Nanobody variants against a cyclophilin TM1367-like domain

The target is a cyclophilin TM1367-like domain-containing protein: MGTLVLIFESVGEVEVELSGKNPKTVEAIIRATPFESRVNLWGDEIYFRTPVKVPQEVGEEVVELGAVAYWPPGDALCVFFGPTPVSRPGEIRPASPVNVIGRVKGDLERLRKVKQGERVRVEYRP

The starting nanobody, numbered sequentially along its chain, is: QVQLQESGGGLVQAGGSLRLSCAASGSTSNILLMGWYRQAPGKEREFVATILLFKYINYADSVKGRFTISRDNAKNTVYLQMNSLKPEDTAVYYCAVFLRFSFGDSTETTYWGQGTQVTVSS

The two are predicted to dock like this:
Amino acid sequence: MGTLVLIFESVGEVEVELSGKNPKTVEAIIRATPFESRVNLWGDEIYFRTPVKVPQEVGEEVVELGAVAYWPPGDALCVFFGPTPVSRPGEIRPASPVNVIGRVKGDLERLRKVKQGERVRVEYRP
Amino acid sequence: QVQLQESGGGLVQAGGSLRLSCAASGSTSNILLMGWYRQAPGKEREFVATILLFKYINYADSVKGRFTISRDNAKNTVYLQMNSLKPEDTAVYYCAVFLRFSFGDSTETTYWGQGTQVTVSS
Repeated sequence: MGTLVLIFESVGEVEVELSGKNPKTVEAIIRATPFESRVNLWGDEIYFRTPVKVPQEVGEEVVELGAVAYWPPGDALCVFFGPTPVSRPGEIRPASPVNVIGRVKGDLERLRKVKQGERVRVEYRP
Repeated sequence: QVQLQESGGGLVQAGGSLRLSCAASGSTSNILLMGWYRQAPGKEREFVATILLFKYINYADSVKGRFTISRDNAKNTVYLQMNSLKPEDTAVYYCAVFLRFSFGDSTETTYWGQGTQVTVSS
């Protein structure tokens, strides 16, 4: 399985190790690449709109640190690098269930430099 | 732009009930998540409850079973029914709305009300 790459204006390339949890969602995201979008921040979550429209697959209400997921209500990809405004202590909680597609490879601290409204490009590298 | 009007705060004895309301006006079509946060003096603002388009509700552990959030989409209004109130619930309660997003054209994806005081006496 290849690599999904998120290219942020502020920090450059962030690689995503894809998982097998939500294969229909992963396939839809790959088919839509490359695409560009604009960053939104929500606590320690980056999210941005995609051209992908898929329903909840194997939805998770709580995710692990570094998770990358598709959020159906917003047609969005999400990157979780810490708590969100609705997280309970010790957990990372999306606004509603998400289809986890992978995790960020490497250092998460640089994601804190990503800015509201900056451009992001999403690529798939087989 | 979203404007928020909160109401329903006040003074109540422990064990009592209050119902908070927050009406959103202005550019409301992009509102995805509505909720309540609270801040006691000298403390950080903390999450209380959120509701996403009727389907998904989240509560802070400290209020589960006592507070109920609901939403009237026709009125763009969110409610917080607070039962079995404790002195620890004393705080300024803030209504919040979170936009789905617009193309990163604003730093304002979250709008806050001015707050309403809830005081629970023992």

Every structure here, and every gain, loss or tie, is computed rather than measured.

We begin by changing the binder's Leu32 to Lys, Tyr59 to Ser and Phe101 to Gln, and predicted binding drops. In the starting design, our reference, Leu32 in CDR1 rests on the target's Trp71, Tyr59 in CDR2 makes a backbone hydrogen bond to its Arg88, and Phe101 in CDR3 lies against its Asn40 and Arg49. The variant has no reliable pose, so we can only suspect that polar replacements give up useful packing.

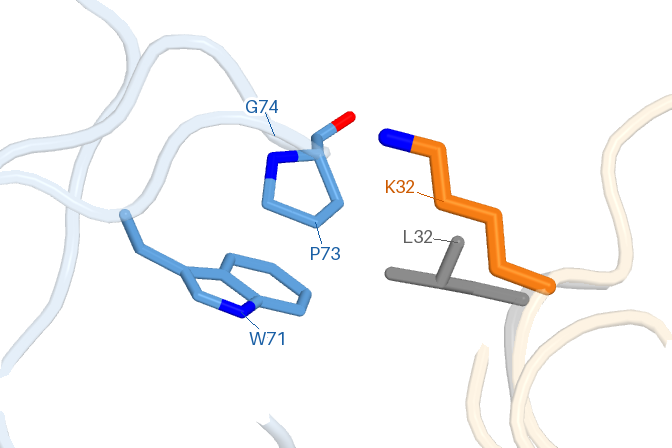
Leu32 to Lys, laid onto the earlier pose, with the old side chain gray, the new one orange and the target's Trp71, Pro73 and Gly74 blue. Throughout, dashed lines are the polar contacts of just the one model drawn; some don't hold up in repeat predictions, and the text doesn't count them.

With Leu33 to Trp, Tyr59 to Asp, Phe101 to Asp and Gly104 to Asn, the modelled binder seems weaker than the reference. Leu33 had packed against the target's Trp42, while Gly104 only grazed its Arg38. Again the placement is uncertain. Tryptophan may crowd the first site, and aspartate cannot replace a phenyl ring's surface.

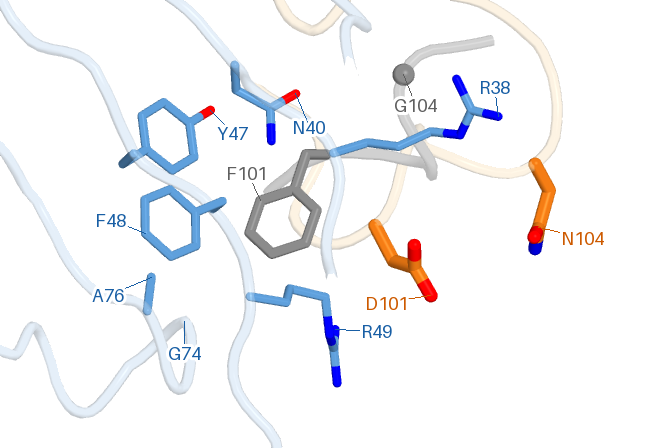
Phe101 to Asp and Gly104 to Asn, with the target's Arg38, Asn40 and Arg49.

Our calculations indicate that Tyr56 to Arg, Phe101 to Asn, Ser102 to Gln and Gly104 to Leu together disfavor the complex. No dependable pose emerges. The reference's Tyr56 lies on the target's Ser96 and Pro97, and aromatic rings pair well with proline, so that loss may matter alongside the polar residue at 101.

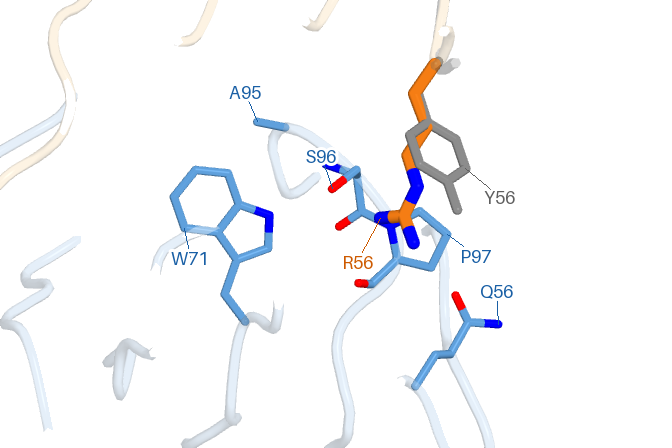
Tyr56 to Arg, laid onto the earlier pose, near the target's Ser96 and Pro97.

Put simply, Leu53 to Arg, Phe98 to His, Phe101 to Leu and Thr109 to Asn should make the binder stick more tightly, by prediction. Leu101 stays on the target's Asn40. Where threonine hardly reached, Asn109 packs against Asn40 too and hydrogen bonds to the target's Gln116, a plausible benefit of its amide. His98 has less contact with the target's Trp42 than phenylalanine did, and Arg53 finds no steady partner. All four changes enter the reference.

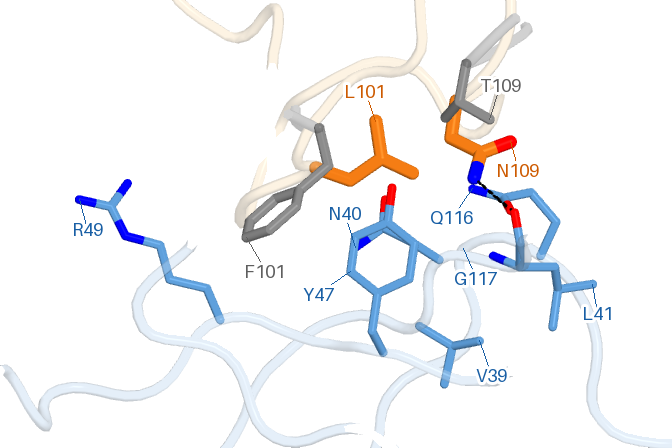
Phe101 to Leu and Thr109 to Asn, with the target's Asn40, Arg49 and Gln116.

Next we change Lys55 to Gly in CDR2, and the predicted grip tightens. Neither residue holds a steady contact. Nearby, the binder's Phe54 takes over from Leu52 on the target's Pro73, and its Thr50 meets the target's Val86. Glycine's backbone freedom may let the loop settle differently. We carry it forward.

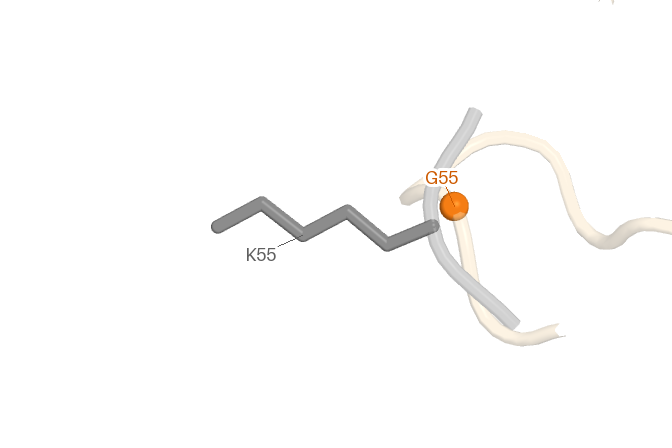
Lys55 to Gly, with no target residue close enough to draw.

Against that reference, Leu52 to Thr, Arg100 to Asp and Glu108 to Arg give a stronger predicted binder. Arg100 had sat near the target's Arg49, positive beside positive; Asp100 packs against it with the opposite charge. Position 52 moves from the target's Trp71 to its Ala95, Arg108 brushes its Gln116, and the binder's Arg53 gains a hydrogen bond to the target's Pro73 backbone. Charge reversal at 100 is an attractive explanation, though not isolated. We keep all three.

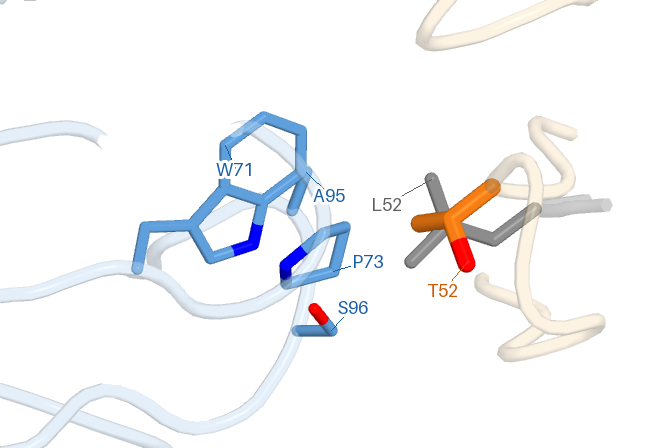
Leu52 to Thr, with the target's Trp71, Pro73 and Ala95.

We try Leu32 to Val, Thr50 to Ser, Tyr56 to Phe and Arg108 to Lys, and computed binding falls sharply. Val32 keeps the target's Trp71 but loses its Gly74. Phe56 still covers the target's Ser96 and Pro97 but lacks the hydroxyl that bonded to its Glu61. Ser50 stays marginal, and Lys108 has no steady contact. Conservative changes can still remove reach and hydrogen bonds.

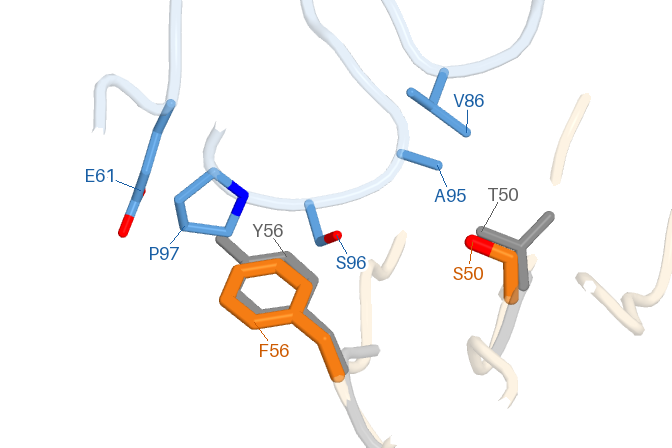
Tyr56 to Phe and Thr50 to Ser, with the target's Glu61, Val86, Ser96 and Pro97.

The variant carrying Phe54 to Leu, Tyr56 to Val, Tyr59 to Glu and Leu101 to Trp looks far weaker in the model, and cannot be placed reliably. It removes rings that lay on the target's Pro72, Pro73 and Pro97, and adds bulk where leucine fitted against the target's Asn40 and Gln116. Either could contribute.

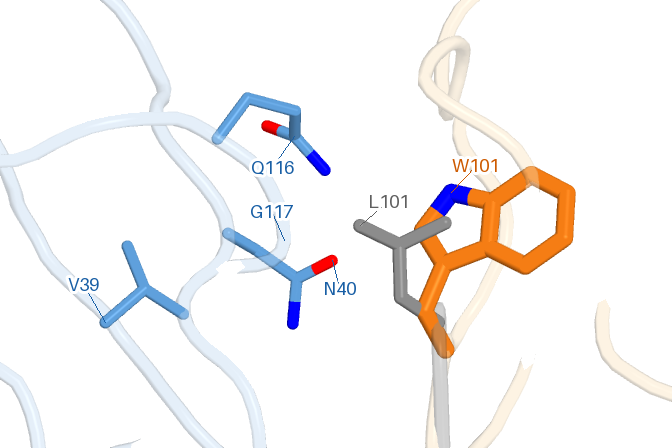
Leu101 to Trp, with the target's Asn40 and Gln116.

By our calculations, Thr50 to Tyr alone strongly disfavors the complex. Threonine only skimmed the target's Val86; tyrosine packs on Val86 and Ala95 and hydrogen bonds to the Ala95 backbone. But the binder's Leu33 and Thr52 lose Ala95, and its Leu32 loses the target's Gly74. The large ring probably earns its contacts by displacing its neighbors.

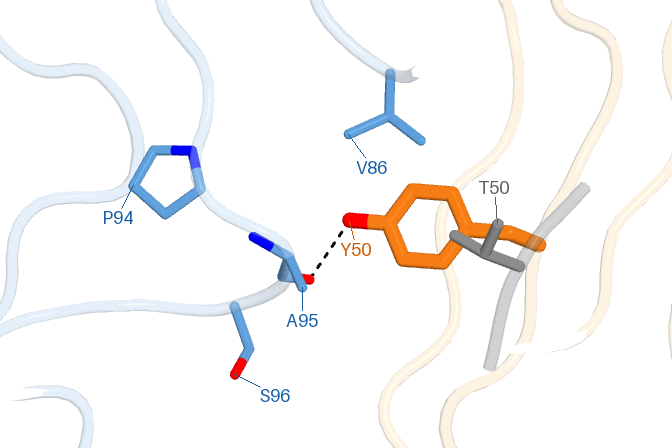
Thr50 to Tyr, with the target's Val86 and Ala95.

With Thr52 to Val, Phe103 to Tyr and Asn109 to Glu, the binder is expected to stick less tightly. Val52 adds contact with the target's Trp71 and Pro73, but Tyr103 eases off its Arg49, and Glu109 loses asparagine's hydrogen bonds to the target's Gln116 and Leu41 backbone. A carboxylate cannot donate hydrogen bonds as an amide does, which may be part of the cost.

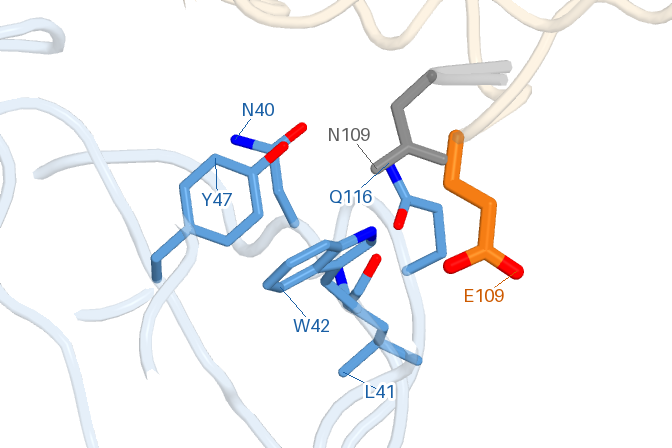
Asn109 to Glu, with the target's Asn40, Leu41 and Gln116.

Now we alter CDR3 by Leu99 to Val, and the modelled hold tightens. Leucine made a backbone hydrogen bond to the target's Tyr47; valine scarcely meets Tyr47 or Asn40, while the binder's Gly104 gains a backbone bond to the target's Arg38. That trade does not clearly explain the gain, though loop shape might. Val99 joins the reference.

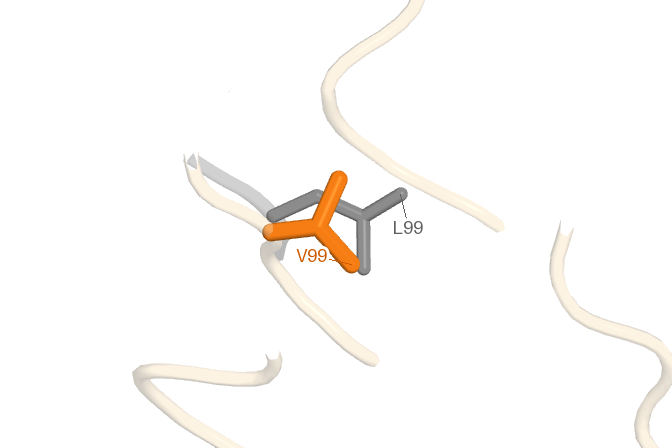
Leu99 to Val, with no target residue close enough to draw.

Built on that reference, Asn58 to Leu, Val99 to Pro, Ser102 to Val and Asp105 to Gly yield a stronger predicted binder. Leu58 trades a hydrogen bond to the target's Ala95 backbone for packing across Val86, Arg93 and Ala95, a surface suited to a hydrophobic side chain. The other three have little contact, yet CDR3 rearranges, perhaps guided by proline. Leu101 leaves the target's Asn40 and Gln116 for its Tyr47 and Arg49, and His98 packs against its Trp42. This becomes the reference.

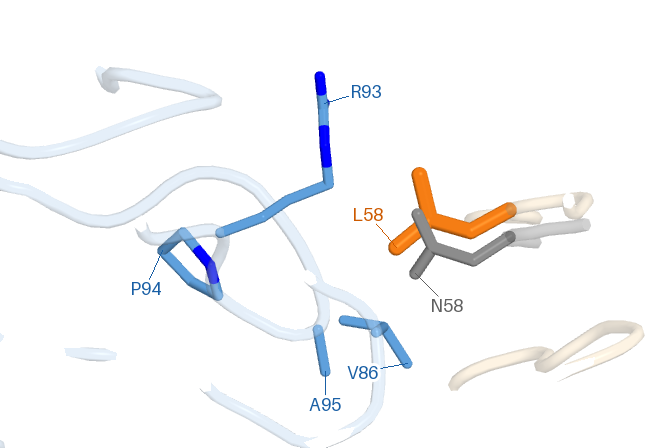
Asn58 to Leu, with the target's Val86, Arg93 and Ala95.

We try Leu32 to Ser, Leu33 to Phe, Leu101 to Asn and Gly104 to Ala, and binding drops steeply in the model. The pose shifts. Phe33 adds the target's Trp71, but Ser32 loses its Gly74, and Asn101 retains only faint contact with its Arg49. The binder's His98 and Phe103 lose packing too, suggesting that the leucines help seat the whole interface.

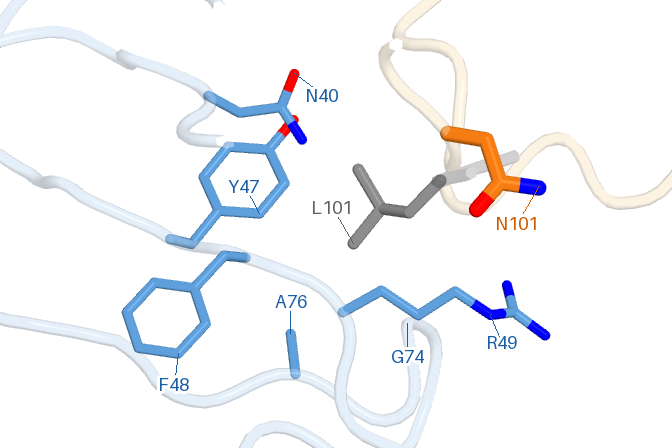
Leu101 to Asn, with the target's Tyr47, Arg49 and Gly74.

Modelled in the complex, Gly104 to Tyr seems to bind about as well as the reference. Both residues just graze the target's Arg38, although the binder's Ser106 loses a backbone bond to the target's Gln116. There appears to be room here but little to gain, and glycine stays.

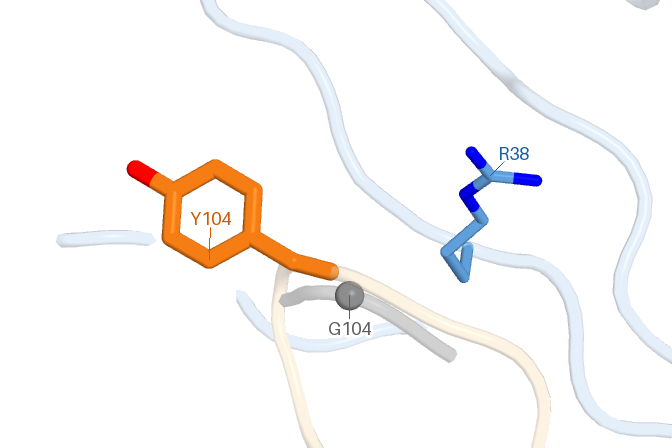
Gly104 to Tyr, with the target's Arg38.

The calculations strongly disfavor Asn30 to Gly, Leu32 to Phe, Leu101 to Phe and Phe103 to Ser. Position 30 remains without steady contact. Phe101 spreads over more of the target, and Phe32 swaps the target's Gly74 for Pro73. However, Ser103 gives up the ring's packing on the target's Arg49, Thr50 and Pro51, and the binder's Arg53 loses its hydrogen bond. The added surface apparently cannot compensate.

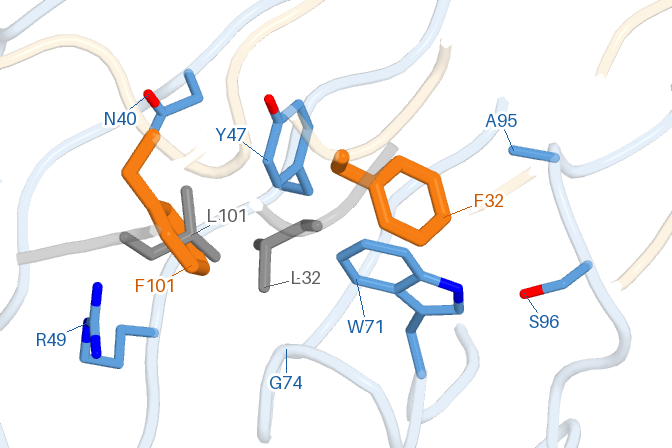
Leu101 to Phe and Leu32 to Phe, with the target's Tyr47, Arg49, Trp71 and Gly74.

Leu58 to Val, Phe103 to Asp, Ser106 to Asn and Asn109 to Phe are predicted to make the binder stick much less tightly. Val58 hardly reaches the patch leucine covered, and Asp103 and Asn106 have no steady partners. Phe109 packs but lacks asparagine's hydrogen bonds to the target's Leu41 backbone and Tyr47. Each position loses something, so we cannot single one out.

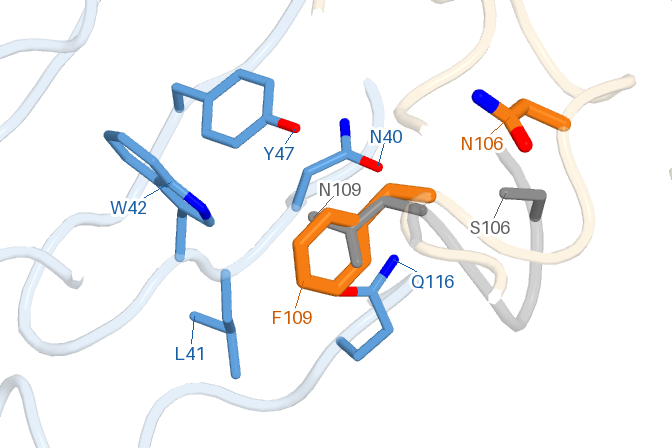
Asn109 to Phe and Ser106 to Asn, with the target's Leu41, Tyr47 and Gln116.

We alter the binder by Arg53 to Tyr, Gly104 to Thr and Arg108 to Gly, and its computed grip loosens greatly. Tyr53 loses arginine's hydrogen bond to the target's Pro73 backbone, and the binder's Leu32 and Phe54 lose some packing. Since 104 and 108 had little contact, that bond may be worth more than the cost of placing arginine near the target's positive Lys53.

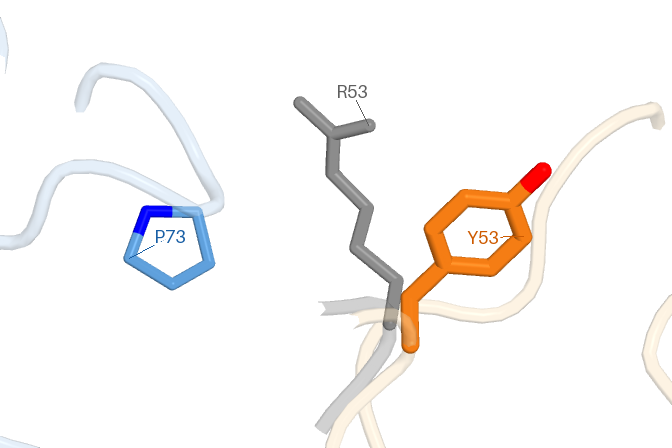
Arg53 to Tyr, with the target's Pro73.

Compared with the reference, Phe54 to Thr is predicted to be about equally effective. The ring lay on the target's Pro72 and Pro73, whereas threonine only brushes Pro73, so that packing seems dispensable. The reference stands.

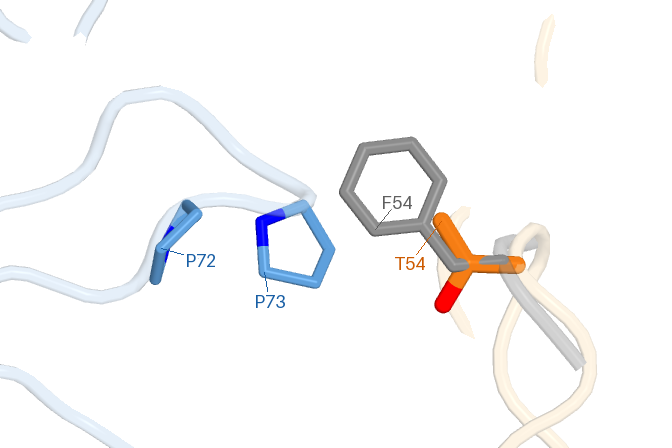
Phe54 to Thr, with the target's Pro72 and Pro73.

The best design overall is therefore the variant that introduced Leu58 and Pro99. It has a confidently modelled interface and is predicted to bind far better than the start.

Its sequence is: QVQLQESGGGLVQAGGSLRLSCAASGSTSNILLMGWYRQAPGKEREFVATITRFGYILYADSVKGRFTISRDNAKNTVYLQMNSLKPEDTAVYYCAVHPDLVFGGSTRNTYWGQGTQVTVSS

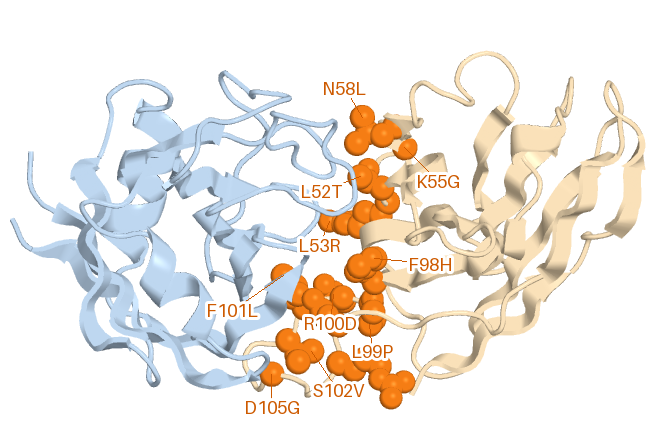
The final complex, with the target pale blue, the binder pale orange and side chains that differ from the start as orange spheres.

So what does this target want? The predictions favor medium-sized hydrophobic side chains at several binder positions: Leu32 on the target's Trp71 and Gly74, Leu33 on its Trp42 and Ala95, Leu58 on its Val86, Arg93 and Ala95, and Leu101 on its Tyr47 and Arg49. They favor rings at Tyr56, over the target's Pro97 with a hydroxyl for its Glu61, and at Phe103, along its Arg49 to Pro51.

Among polar residues, they favor binder Asp100 in a salt bridge with the target's Arg49, Arg53 bonding to its Pro73 backbone, and the Asn109 amide by its Leu41 and Tyr47. The unchanged framework adds Tyr37 on the target's Pro85, Phe47 on its Val86 and Asp61 paired with its Arg88. Most of these preferences are inferred from contacts and grouped changes, while single changes support Gly55 and show that position 99 matters despite little contact.

The predictions argue against a bulky ring at binder position 50 and, less directly, against polar or larger residues at 101 and the loss of hydrogen bonds at 56 and 109. Above all, they disfavor new contacts that come at the expense of a neighbor's fit.